# Nanobody design against the UPF0147 protein KGY66_07345

The starting design was a 122-residue nanobody, modelled against a helical surface of the UPF0147 protein KGY66_07345 from a Thermoplasmatota archaeon. All structures and effects reported here came from computational prediction, not measurement.

Target sequence (possibly one domain of the protein): MTDVDEKLKDVCKLMDEIKEDNSIPRNIREGADECNELLLESNDELDVRIASSIFKLQDLADDPNIPLHGRTLIWNVISKLESIKEEESS

Starting nanobody: QVQLVESGGGSAQPGGSLRLSCAVSGSISYIRTVGWFRQAPGKQRELVARITAYDRKANYADSVKGRFTISRDNGWNTVYLQSNSLKPEDSAVYYCNVLARLRGRREETDYWGQGTQVTVSS

Predicted starting complex, target first:
């Protein structure tokens, strides 16, 4: 077990709240699940997995149909992912 | 622009309760924290309670722990402060606070309501 793996699992746990929230449009909920797969199940290097996830999350947050609580969760997740990337690249 | 409108203030007897509400509106991209501050005459504004959006944990000033509860609705449109076991030293103007980023802006900024008076008789 690595500290990074636990941090990524914590991030994905928060995104599960999007997946389970029926007030959030289905395409956005599915996109959050795809981000979890990128973070946890990809064979790519950590920085690639984080960058791909942030790009996808930004796209989801820009969807005009996402409600404020969904945008708030997504941007807070983006901030956490950027923090993880910074901690691991120094 | 953001508007924060407090309500629910007023007078109470010692040991009483008040429920403060803050209606949050505006073109908000995301919220970082929501909270309540208070300011008594002649004193600096102090944090009472805050919720951090990422982990949804609440933090309280020591002087209100166990007596006050901060909460919010699922949509982040309303923030509440349930103020129980009120004491005369809780008398102050209570301010709603939101740390947020607005649409079209790059920076997170603190936004403040105009305040609601809470007075606990001595």
């Amino acid at each position: 077990m690595t500290d990074v793996d636990e941090k990524l699992k914590d991030v994905c746990k928060l995104m599960d709240e999007i997946k389970e929230d029926n007030s959030i449009p289905r395409n956005i909920r599915e996109g959050a699940d795809e981000c979890n797969e990128l973070l946890l199940e990809s064979n790519d290097e950590l920085d690639v997995r984080i960058a791909s996830s942030i790009f996808k999350l930004q796209d989801l947050a820009d969807d005009p149909n996402i409600p404020l609580h969904g945008r708030t969760l997504i941007w807070n997740v983006i901030s956490k992912l950027e923090s993880i990337k910074e901690e691991e690249s120094s | 622009q953001v508007q924060l409108v407090e309500s629910g203030g007023g007078s109470a007897q010692p040991g009483g309760s008040l429920r403060l509400s803050c209606a949050v509106s505006g073109s908000i991209s995301y919220i970082r924290t929501v909270g309540w501050f208070r300011q008594a005459p002649g004193k600096q504004r102090e944090l009472v309670a805050r919720i951090t959006a990422y982990d949804r944990k609440a933090n309280y000033a020591d002087s209100v722990k166990g007596r006050f509860t901060i909460s919010r609705d699922n949509g982040w449109n309303t923030v509440y402060l349930q103020s129980n076991s009120l004491k005369p030293e809780d008398s102050a103007v209570y301010y709603c606070n939101v740390l947020a980023r607005l649409r079209g802006r790059r920076e997170e900024t603190d936004y403040w309501g105009q305040g609601t008076q809470v007075t606990v008789s001595s």

Numbering runs sequentially along each chain, not by an antibody scheme. The nanobody's CDR1 lay along the target stretch from L68 to S79. Binder I28 rested against target L68, and the backbone of binder residues 28 to 31 hydrogen-bonded to target R71, T72 and N76. Binder Y30 lay on target T72 and W75, while binder R32 reached target N76 and S79.

In CDR2, binder Y54 sat against target L14, N76 and K80, and binder R56 paired with target E17. The nanobody's framework residue W76 touched target H69, and its CDR3 residue R103 lay near target R71. Each design below was compared with the baseline, the best design up to that point. All mutations were in the binder.

## Y54G

Y54G removed the CDR2 tyrosine that lay against target L14, N76 and K80. Predicted binding was greatly reduced, and the nanobody could no longer be placed reliably. A tyrosine ring can cover both a leucine and the hydrocarbon stem of a lysine, and glycine probably left this patch bare.

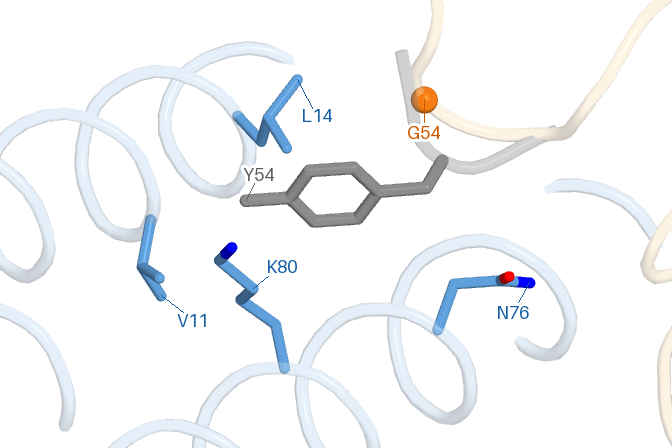
Y54G laid onto the baseline pose near target V11, L14, N76 and K80, with the old side chain gray, the new one orange and target residues blue. In every panel, a dashed line is a polar contact in that particular model; the text follows the consensus of the predictions, so the two can differ.

## R32G

Binder R32, in CDR1, hydrogen-bonded to target N76 and S79 and also leaned on N76. The calculation strongly disfavored R32G, for which no dependable pose emerged. Arginine offers long reach and several hydrogen-bond donors, and losing them likely cost the loop its hold on these two polar residues.

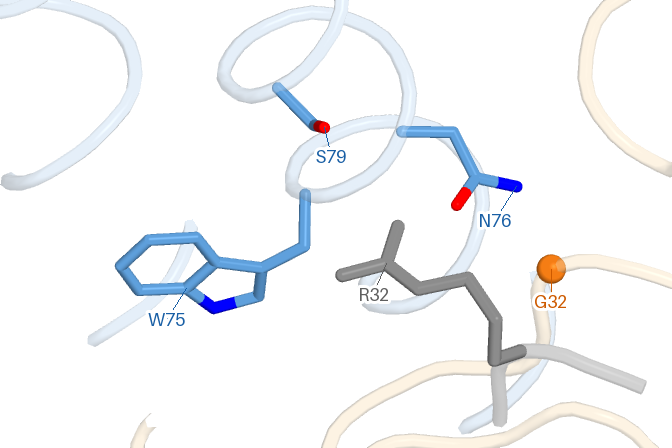
R32G with target W75, N76 and S79.

## A53L

A53L enlarged a CDR2 residue that only grazed target T72 and N76. It was predicted to diminish binding sharply, and the binding mode became uncertain. The alanine may have occupied a gap too narrow for leucine, whose branched side chain would then hold the two surfaces apart.

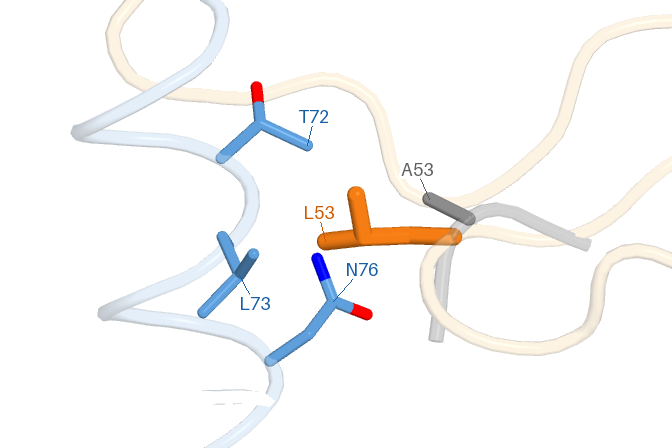
A53L superimposed on the baseline pose, beside target T72, L73 and N76.

## R103N

In CDR3, R103N replaced an arginine lying close to target R71, another positive charge. Predicted binding was greatly improved. The asparagine made no lasting contact with the target, so the gain most likely came from relieving repulsion between the two arginines. This design became the baseline, and R103N was carried forward.

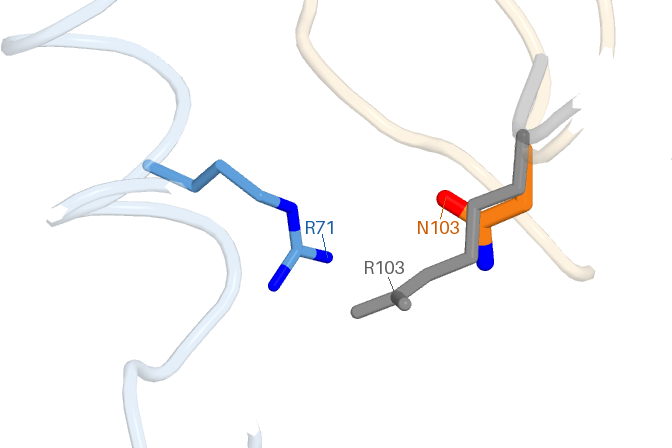
R103N and target R71.

## I31Y

Binder I31 hydrogen-bonded to target T72 and N76 through its backbone, and I31Y put an aromatic side chain at this CDR1 position. The design was heavily disfavored by the calculation. Both backbone bonds remained and the tyrosine added packing against target L68, so the contacts did not explain the loss. One possibility is that the loop accommodated the larger ring poorly.

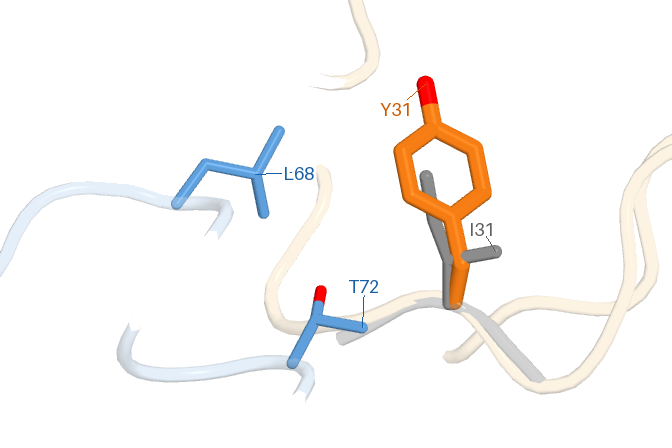
I31Y next to target L68 and T72.

## Y30T

Y30T put a small, branched side chain in place of the CDR1 tyrosine resting on target T72 and W75. Predicted binding fell steeply, and the complex had no convincing pose. Threonine retained a hydroxyl group but probably could not replace the broad ring surface that met the target's tryptophan.

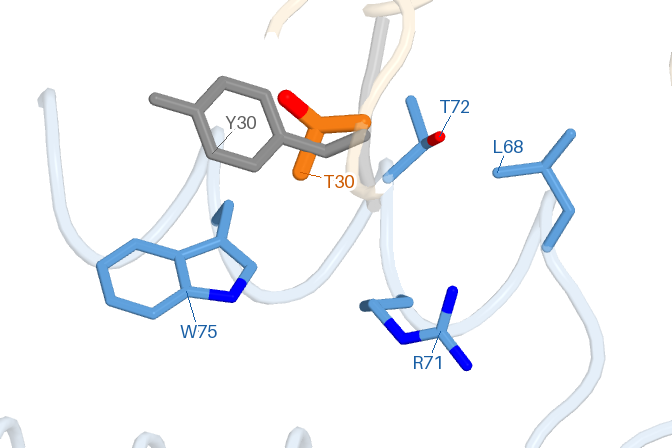
Y30T with target L68, R71, T72 and W75.

## S29N

Binder S29, also in CDR1, made a backbone hydrogen bond to target R71. S29N was predicted to boost binding. The asparagine kept that bond and added one to target W75, which its longer, polar side chain was well placed to reach. Whether the extra bond caused the gain was uncertain. The baseline now carried S29N/R103N.

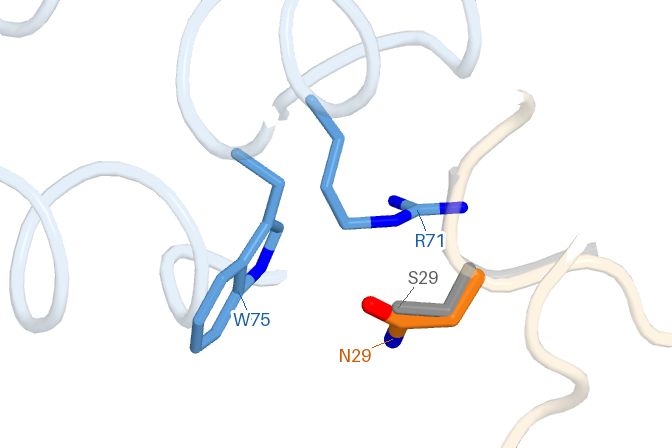
S29N beside target R71 and W75.

## Y54R

In this baseline, binder Y54 contacted target V77 as well as L14, N76 and K80. With Y54R, predicted binding was much reduced and the nanobody's placement was unreliable. As with glycine, loss of the ring over a partly hydrophobic patch was the likely cause. Arginine may also have brought an unwelcome positive charge near target K80.

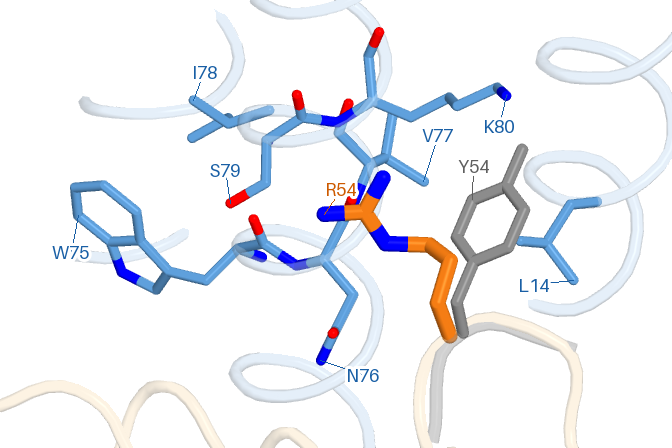
Y54R laid onto the baseline pose, among target residues including L14, N76, V77 and K80.

## R101M

R101M exchanged a CDR3 arginine that just brushed target W75 for uncharged methionine. Predicted binding was essentially unchanged, and the baseline was kept. Methionine found no consistent partner on the target, while binder N29 lost its hydrogen bond to W75 and gained one to target R71. Position 101 appeared peripheral, and removing its charge did not repeat the benefit seen at 103.

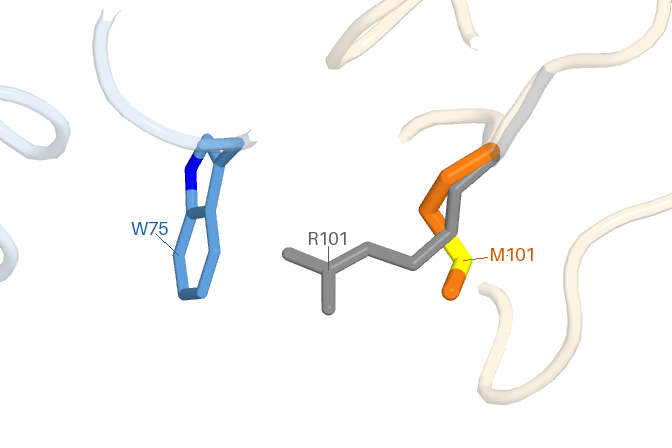
R101M and target W75.

## I31V

I31V shortened by one carbon the CDR1 residue whose backbone bonded to target T72 and N76. The calculation disfavored it, though less severely than tyrosine. Both bonds persisted, and the binder's framework W76 gained contact with target T72, so again the contacts gave no explanation. The side chain at 31 may help support the loop, with valine somewhat too small for the task.

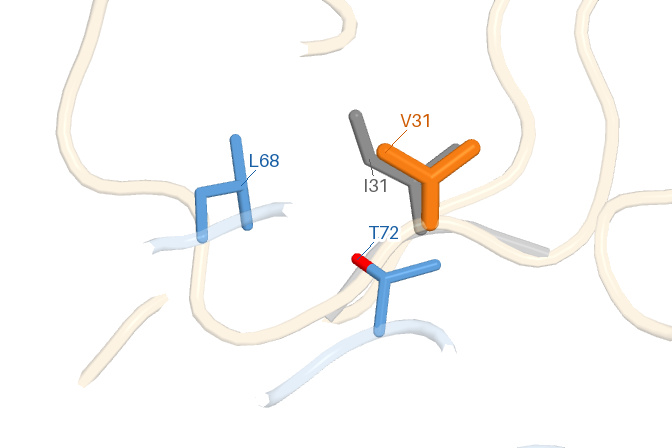
I31V near target L68 and T72.

## N29G

Binder N29 hydrogen-bonded to target W75 and, through its backbone, to target R71. N29G left predicted binding about the same, and asparagine was retained. Glycine preserved only the backbone bond. The bond to W75 therefore seemed dispensable and could not by itself account for the advantage over serine. Asparagine and glycine both tolerate unusual backbone angles, so a preference in loop shape was a possible explanation.

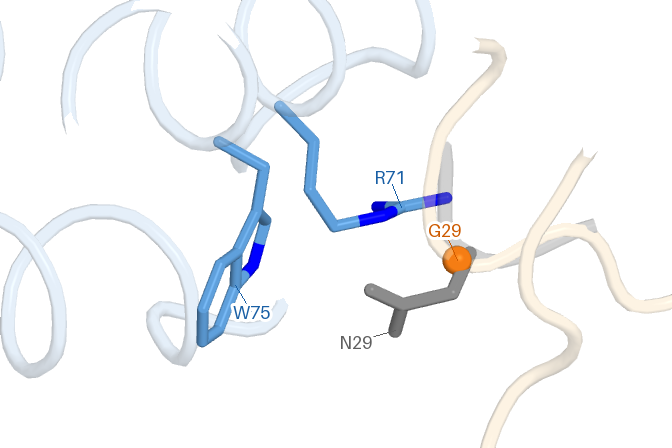
N29G with target R71 and W75.

## Y30A

Y30A cut the tyrosine lying on target T72 and W75 back to a methyl group. This was predicted to diminish binding severely, and no trustworthy pose was obtained. Like threonine, alanine was presumably too short to span the two target residues, whatever its nonpolar character offered.

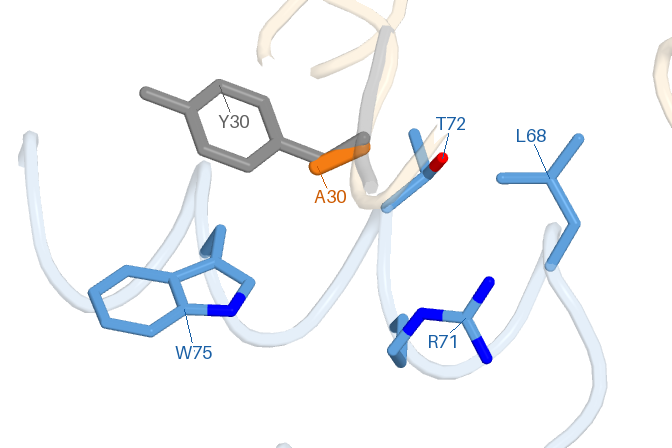
Y30A alongside target L68, R71, T72 and W75.

## R56I

Binder R56, in CDR2, formed a salt bridge with target E17. R56I made no appreciable difference to predicted binding and was not adopted. Isoleucine had no persistent target contact, and the interface shifted. Binder Y54 traded target N76 and V77 for T72 and L73, binder W76 gained target T72, and binder N29 lost its bond to target W75. Either the salt bridge contributed little, as is common for exposed charge pairs, or the new packing compensated for it.

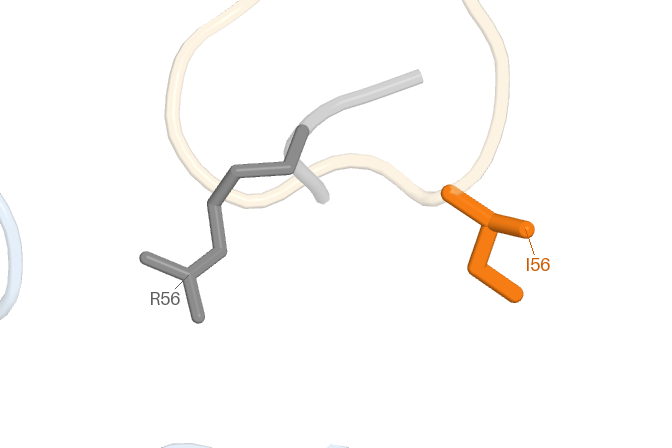
R56I with the baseline binder laid onto the new pose, where no target residue is close enough to be drawn.

## R56H

R56H replaced the same partner of target E17 with a shorter, largely neutral histidine. The calculation neither favored nor disfavored it, so arginine stayed. Histidine hydrogen-bonded to E17 and lay against it. Since a salt bridge, a hydrogen bond and no contact at all gave similar outcomes, this position appeared permissive.

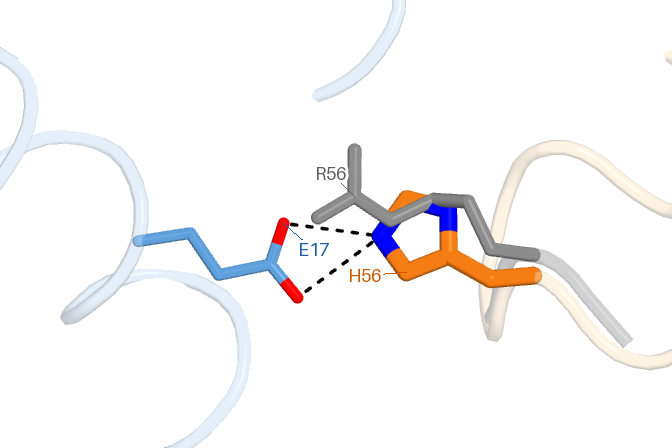
R56H and target E17.

## Y30G

Y30G removed the whole side chain that covered target T72 and W75. Predicted binding was drastically reduced, with no well-defined pose. Glycine could have loosened the loop, but the similar losses with threonine and alanine pointed to the missing ring as the common cause.

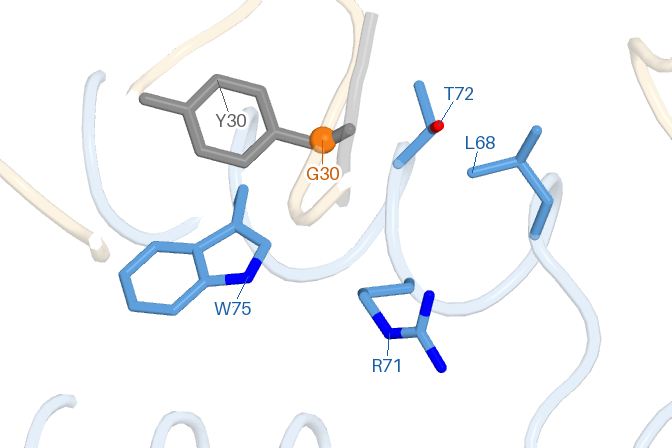
Y30G with target L68, R71, T72 and W75.

## I31L

I31L moved the branch point of the side chain at the position whose backbone bonded to target T72 and N76. Predicted binding held roughly level, and isoleucine was kept. Leucine maintained both bonds, just as valine and tyrosine had. Because only the substitute matching isoleucine in size was tolerated, side-chain volume probably mattered more than branching.

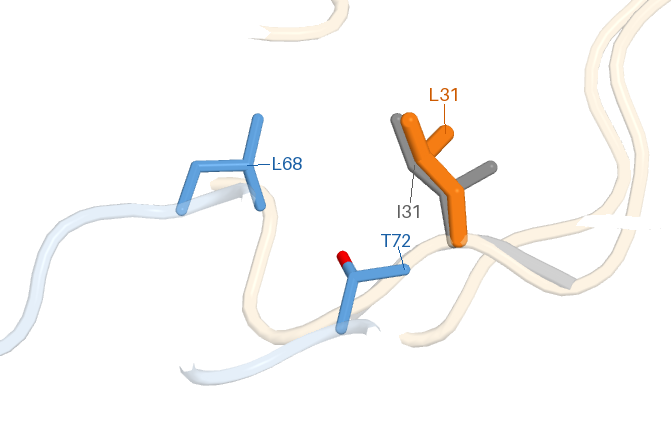
I31L beside target L68 and T72.

## R32A

R32A truncated the arginine that hydrogen-bonded to target N76 and S79 and packed against N76. It was strongly disfavored by the calculation. Alanine made no stable contact with the target, and binder Y54 lost its contact with target V77. Alanine is less flexible than glycine, so the large loss with both suggested that the arginine side chain itself was needed.

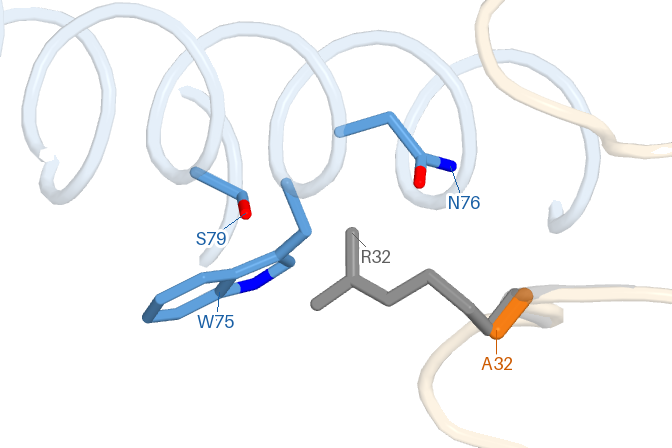
R32A near target W75, N76 and S79.

## Y30S

Y30S substituted a small polar residue for the tyrosine against target T72 and W75. The mutation was predicted to diminish binding greatly, leaving the pose unresolved. As with threonine, a hydroxyl close to the backbone was apparently no substitute for aromatic packing. The baseline was retained.

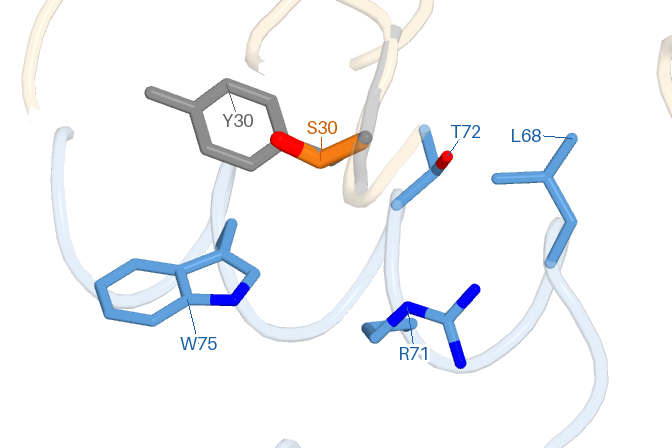
Y30S with target L68, R71, T72 and W75.

## The final design

The best design overall carried S29N/R103N. Its predicted binding was greatly improved over the start, with R103N providing the larger step, and its interface was modelled with confidence.

Final nanobody: QVQLVESGGGSAQPGGSLRLSCAVSGSINYIRTVGWFRQAPGKQRELVARITAYDRKANYADSVKGRFTISRDNGWNTVYLQSNSLKPEDSAVYYCNVLARLNGRREETDYWGQGTQVTVSS

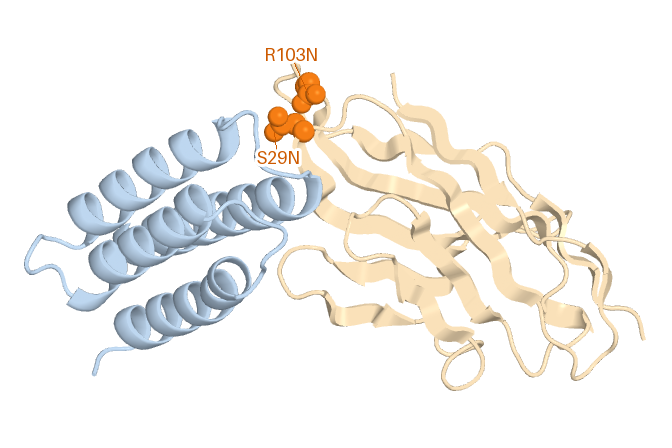
The whole final complex, with the target pale blue, the binder pale orange and the side chains changed by S29N/R103N as orange spheres.

## What the predictions favor for this target

The predictions favored an interface carried by three binder side chains: Y30 against target T72 and W75, R32 hydrogen-bonding to target N76 and S79, and Y54 over target L14, N76, V77 and K80. Every replacement tried at these positions caused a large predicted loss. This argues for aromatic rings at 30 and 54 and a long hydrogen-bond donor at 32, although other aromatics and other long donors were not tested there.

Around these anchors, the models favored a CDR1 backbone bonded to target R71, T72 and N76, with isoleucine or leucine at binder position 31. Asparagine at 29 was preferred to serine, and glycine did about as well as asparagine. Binder positions 56 and 101 tolerated the substitutions tried, while the packing of binder I28 and framework W76 was never probed by mutation.

The calculations argued against enlarging binder A53 to leucine, against a smaller or much larger side chain at 31, and against a positive charge at binder position 103, next to target R71. A neutral asparagine there gave the largest predicted gain without making any steady contact of its own.